# A minibinder at the glutamate loop of YedK

A lone glutamate stood out in this site, an acidic side chain in a loop otherwise furnished with greasy residues and arginines. It belonged to the target, the putative SOS response-associated peptidase YedK from Azonexus fungiphilus. Every structure and every effect on binding described here was computed, and none was measured.

The target sequence: MCHSFELKASASLLLRHCPGLPLAAGERIRREQIVPGDQALVVAGGSGWLARWGLVGSFLERAPRQPPLCLDTEGLAERPFYGRLLRHNRCLVPASALAVGGWRLSHRRGRLLWLAGVCDRHADAGPTCALLTVATNVTVDARIPLILHDDEAAAWLAAGWAPAAGELAELCQPAARPALHAEARCNPGRLPQLAFDFA

The starting minibinder, 86 residues long: SDEIFIDKDGAVTVIDKENGYIVRFNTDSTAFVLTKNGEVKREISRETQILYLEYLLDLLDEMGDTPENRRVARQIRRMLRKLYAQ

That glutamate was the target's E61, and the binder met it with Y21, V33, K41 and R42, all on strands. The binder's first helix lay across the target's F59 and L60 and reached R79, P80, F81 and Y82. Each round made replacements in the incumbent, the best design up to that point, and was judged against it.

## Round 1: L59->F

Replacing the binder's L59 with phenylalanine sharply reduced predicted binding. The leucine, in the first helix, had rested against the target's P64, but the variant could not be placed reliably. Perhaps the larger, stiffer ring did not fit there.

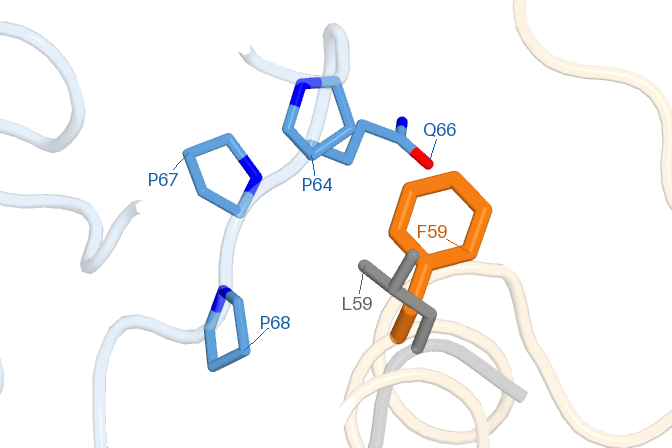
L59->F beside the target's P64, P67 and P68, with the old side chain gray, the new one orange and target residues blue. Here and below, any dashes link polar atoms that lie close in one sampled model; the description keeps to bonds found in a majority of the models.

## Round 2: Y21->F, L51->D, Y55->Q

With Y21->F, L51->D and Y55->Q together, predicted binding was greatly reduced, and no dependable pose emerged. The binder's Y21 had touched the target's E61, while its L51 and Y55 had both covered the target's F59 and F81. Polar side chains plausibly suited that greasy surface poorly, though no single replacement could be blamed.

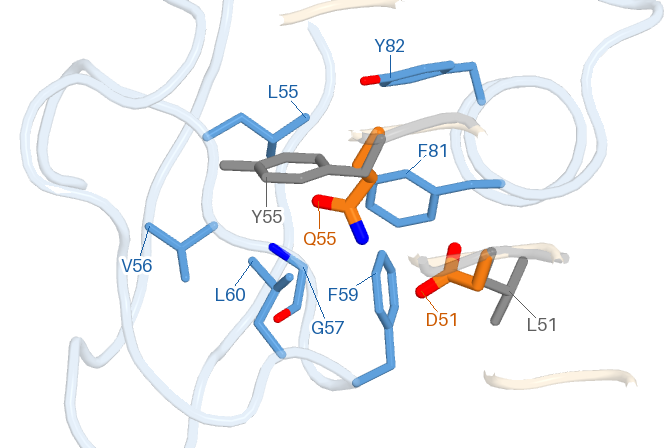
Y55->Q and L51->D laid onto the earlier pose, near the target's F59, L60 and F81.

## Round 3: K41->P

K41->P brought a steep reduction in predicted binding. The binder's lysine had formed a salt bridge with the target's E61, and the variant's position was uncertain. Proline removes both the charge and a backbone NH, so it may have disturbed the strand as well.

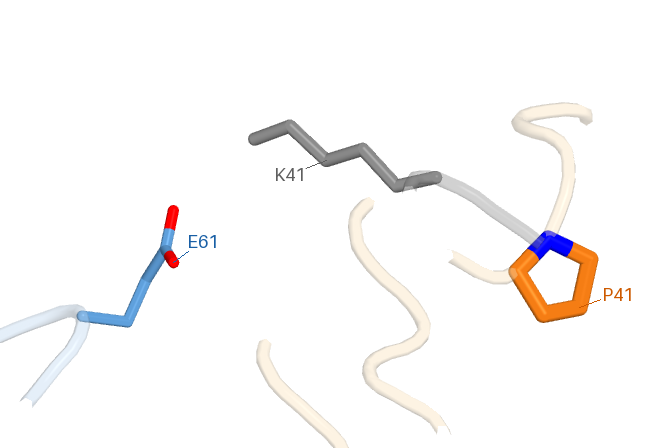
K41->P next to the target's E61.

## Round 4: E18->L, E54->K, L57->N

The combination of E18->L, E54->K and L57->N also left predicted binding much reduced, with no trustworthy placement. The binder's E18 and E54 had paired with the target's R65 and R79, respectively, and its L57 had only grazed R79. Lost charge pairs, or a lysine facing arginine, might have contributed, but the effects were inseparable.

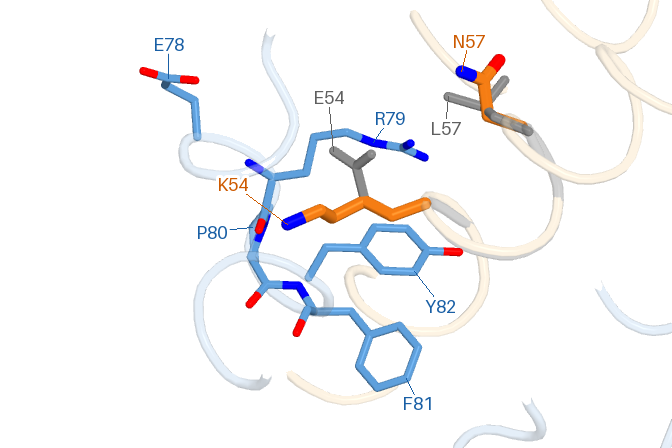
E54->K and L57->N laid onto the earlier pose, near the target's R79, P80 and F81.

## Round 5: E54->M

Predicted binding was greatly improved by E54->M, which gave a new incumbent. The binder's glutamate had touched the target's P80 and held R79 through a salt bridge and a backbone hydrogen bond. Methionine gave up those bonds and lay against P80 and F81, suggesting that a flexible nonpolar chain suited the two rings better.

The pose shifted too. The binder's N19, T48 and L57 now met the target's R62, F59 and P80, respectively. Its I50 and L51 left P80, and L51 also left F81, so the gain may have reflected the whole rearrangement.

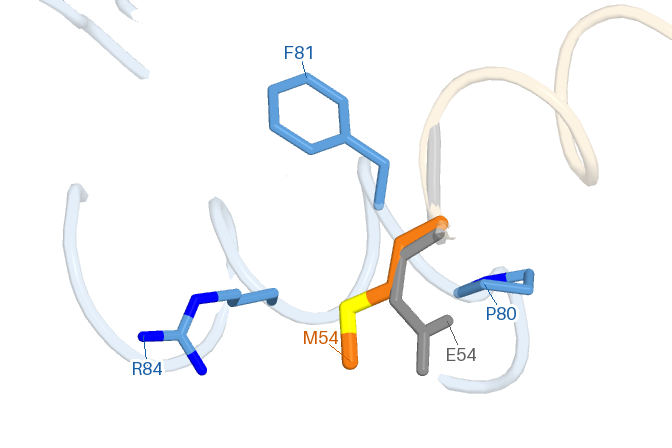
E54->M with the old binder laid onto the new pose, beside the target's P80, F81 and R84.

## Round 6: R42->E, Y52->T, D58->N

Together, R42->E, Y52->T and D58->N reduced predicted binding severely, leaving the pose unresolved. The binder's R42 had paired with the target's E61, and its Y52 had covered the target's F59 and L60. Its D58 had formed a salt bridge with R79 and hydrogen bonds to the backbone of F81 and Y82. Any of these could have suffered.

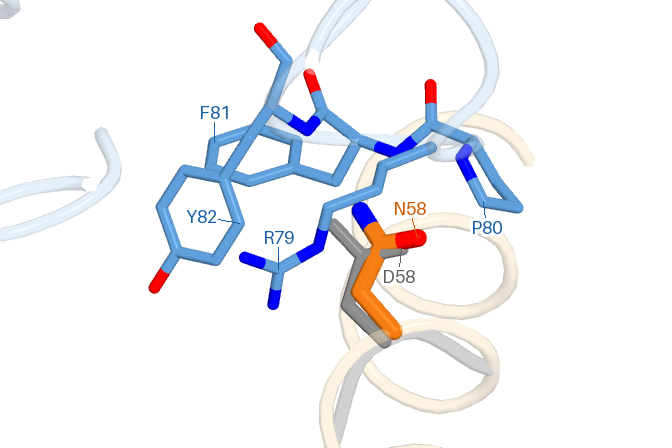
D58->N laid onto the earlier pose, among the target's R79, P80, F81 and Y82.

## Round 7: Y55->R

Arginine in place of the binder's Y55 reduced predicted binding by a wide margin. The tyrosine had leaned on the target's F59 and F81, whereas the variant found no convincing pose. A charged group was probably a poor substitute for a ring between two phenylalanines.

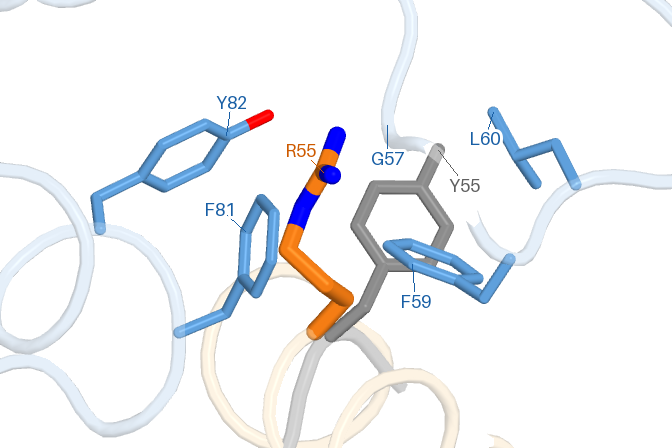
Y55->R laid onto the earlier pose, near the target's F59, L60 and F81.

## Round 8: T48->R

T48->R improved predicted binding and joined M54 in the incumbent. The binder's threonine, in the first helix, had simply touched the target's F59. Arginine kept that contact, hydrogen-bonded to the backbone of F59 and formed a salt bridge with E61. Its long stem and charged tip apparently served both the ring and the acid.

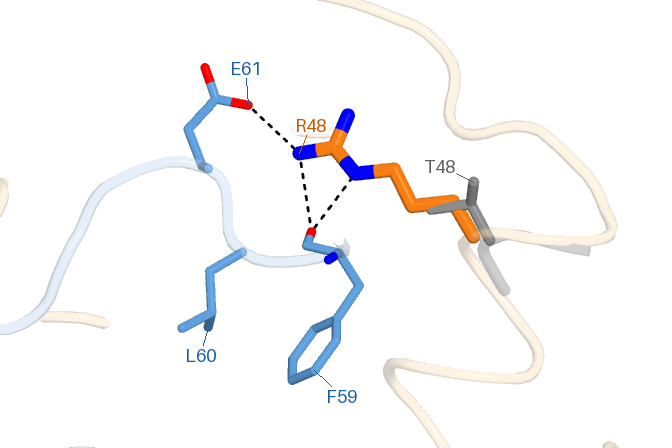
T48->R beside the target's F59, L60 and E61.

## Round 9: L57->K

Predicted binding was heavily reduced by L57->K. Like leucine, the binder's lysine lay against the target's P80, and the binder's E18 even gained a hydrogen bond to the backbone of R65. The contacts did not explain the loss, though positive charge near the target's R79 was a possible cause.

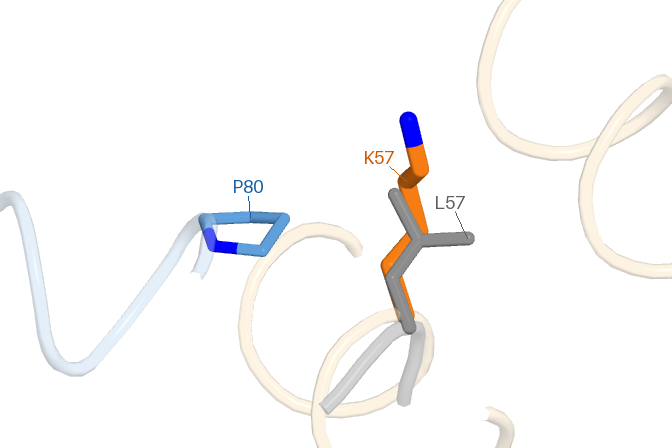
L57->K against the target's P80.

## Round 10: G10->D

G10->D left predicted binding essentially unchanged, and the incumbent stayed. Neither glycine nor aspartate made lasting contact with the target from this position in the binder's second strand, which probably accounted for the indifference.

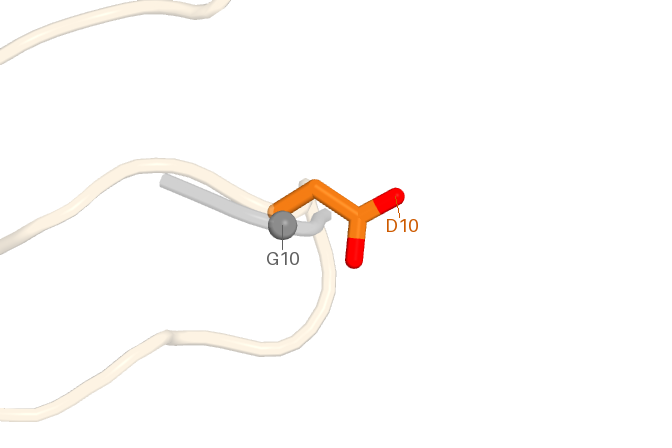
G10->D, with no target residue close enough to be drawn.

## Round 11: D58->N

Made alone, D58->N drastically reduced predicted binding. The binder's aspartate had engaged the target's R79 and the backbone of F81 and Y82, while the asparagine variant could not be positioned with confidence. The two side chains are nearly the same size, so the negative charge seemed important. This replacement could by itself have accounted for round 6.

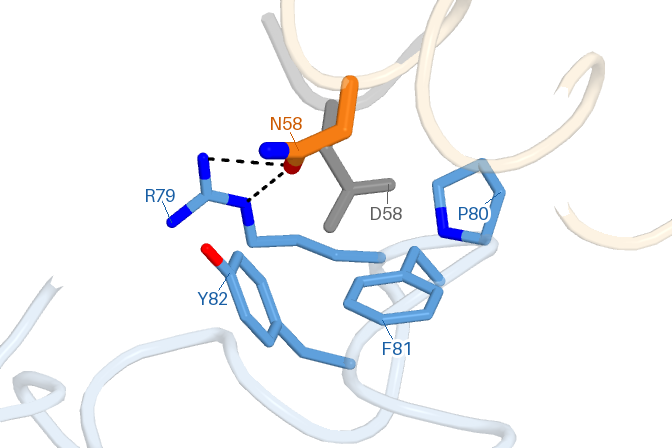
D58->N among the target's R79, P80, F81 and Y82.

## Round 12: V14->A, V33->I, L59->Q

With V14->A, V33->I and L59->Q, predicted binding was improved, and all three entered the incumbent. The binder's I33 touched the target's E61, as valine had. Binder positions 14 and 59 had no persistent target contact before or after, L59 having by then lost touch with P64. The contacts left the gain unexplained, and no one replacement could be credited.

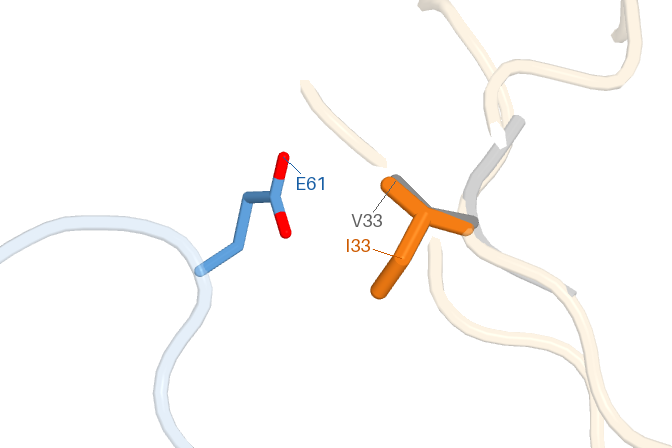
V33->I next to the target's E61.

## Round 13: L57->V

Predicted binding was about the same after L57->V, which was not kept. The binder's valine still met the target's P80, and its E62 gained a nonpolar contact with the target's R79. Set beside the lysine result, this suggested that a nonpolar side chain mattered more here than its exact size.

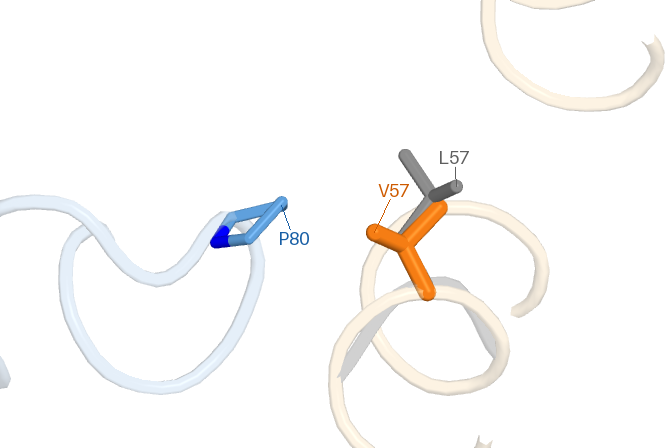
L57->V against the target's P80.

## Round 14: D58->E

Lengthening the binder's acid with D58->E reduced predicted binding sharply. Glutamate retained the salt bridge with the target's R79 and still touched F81 and Y82, but lost the hydrogen bonds to their backbone. The binder's L57 also left P80, and its E62 lost a salt bridge with R79. Taken with the asparagine result, this implied a need for both aspartate's charge and its short reach.

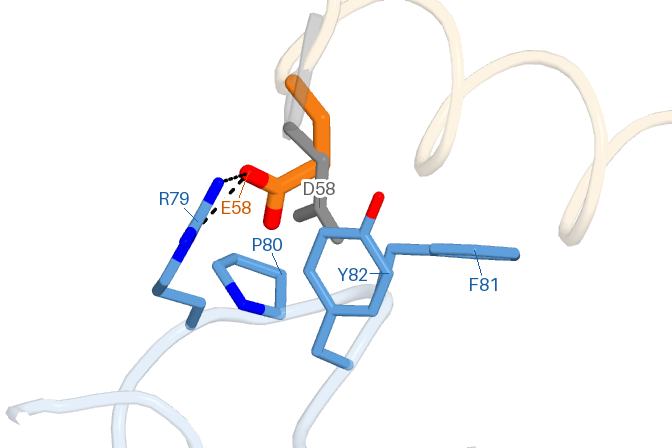
D58->E among the target's R79, P80, F81 and Y82.

## Round 15: Y52->M

Y52->M reduced predicted binding. The binder's tyrosine had spanned the target's F59 and L60, whereas methionine reached only F59. A broad ring seemingly covered this part of the loop better than a narrow chain.

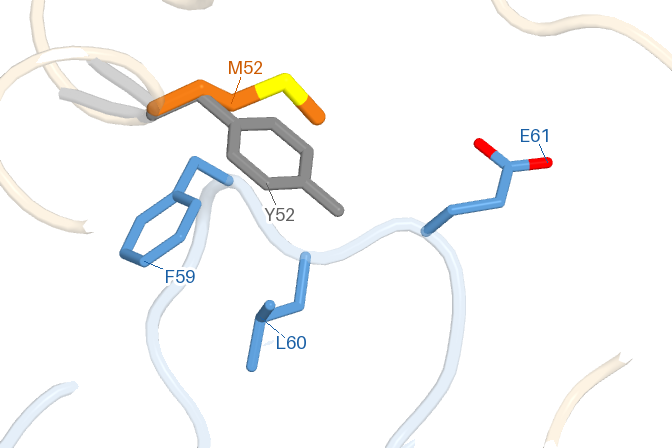
Y52->M beside the target's F59, L60 and E61.

## Round 16: I33->E

A large reduction in predicted binding followed I33->E. Where isoleucine had rested on the target's E61, the binder now placed a like charge, and the repulsion probably outweighed a new salt bridge with the target's R62. Nearby contacts were reshuffled: the binder's E18 lost its salt bridge with R65, and its N19 traded R62 and the backbone of A63 for P64.

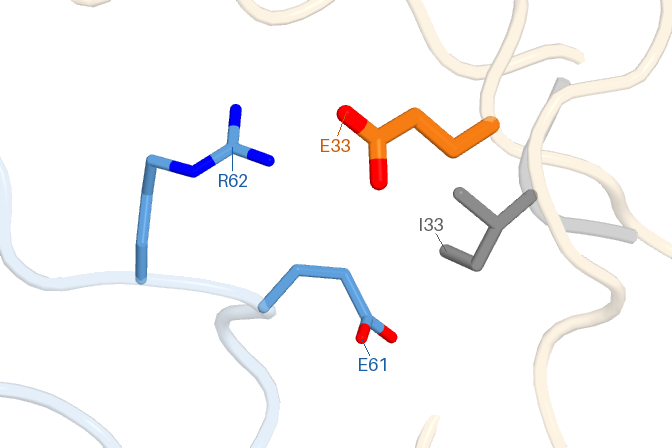
I33->E near the target's E61 and R62.

## Round 17: Y21->A

Trimming the binder's ring with Y21->A reduced predicted binding. Tyrosine had lain along the target's E61 and R62, but alanine scarcely reached E61. The binder's N19 gained a backbone hydrogen bond with R62, apparently too little to make up for the lost surface.

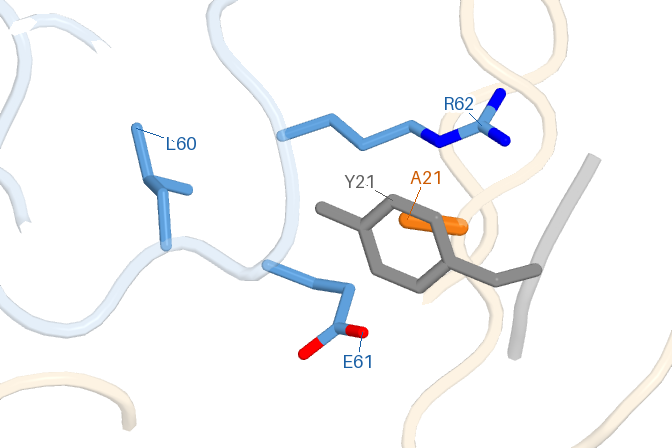
Y21->A beside the target's L60, E61 and R62.

## Round 18: R42->L

Predicted binding was reduced by R42->L. The binder's arginine had formed a salt bridge with the target's E61, and leucine made no lasting contact. That charge pair seemed useful even with the binder's K41 and R48 also available.

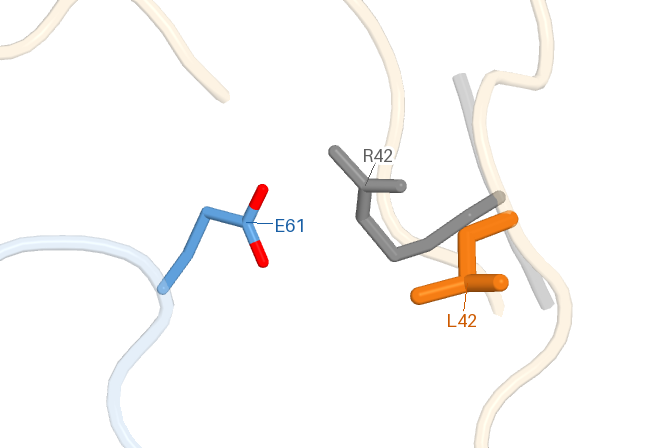
R42->L near the target's E61.

## The resulting design

The best design overall came from round 12 and carried V14->A, V33->I, T48->R, E54->M and L59->Q. Its predicted binding was greatly improved over the start, and its interface was modelled with confidence.

Its sequence: SDEIFIDKDGAVTAIDKENGYIVRFNTDSTAFILTKNGEVKREISRERQILYLMYLLDQLDEMGDTPENRRVARQIRRMLRKLYAQ

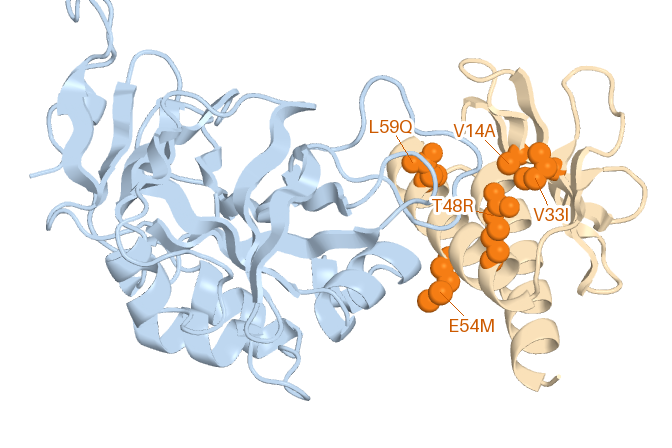
The whole final complex, with the target pale blue, the binder pale orange and side chains that differ from the start as orange spheres.

## What this target wanted

Around the target's E61, the predictions favored positive charge at binder positions 41, 42 and 48, backed by a large ring at 21 and a nonpolar side chain at 33. Over the target's F59, L60, P80 and F81, they favored a greasy helix face, with tyrosines at 52 and 55, methionine at 54, and leucine or valine at 57. The binder's L51 belonged to that face but was never tested alone. At binder position 58 they favored aspartate, which could engage both the target's R79 and the backbone of F81 and Y82.

The predictions argued against an acid at binder position 33, proline at 41, positive charge at 55 or 57, and, in the starting pose, phenylalanine at 59. They also disfavored giving up the rings at 21 and 52 or the charge at 42, and even the conservative replacements of the binder's D58 were costly.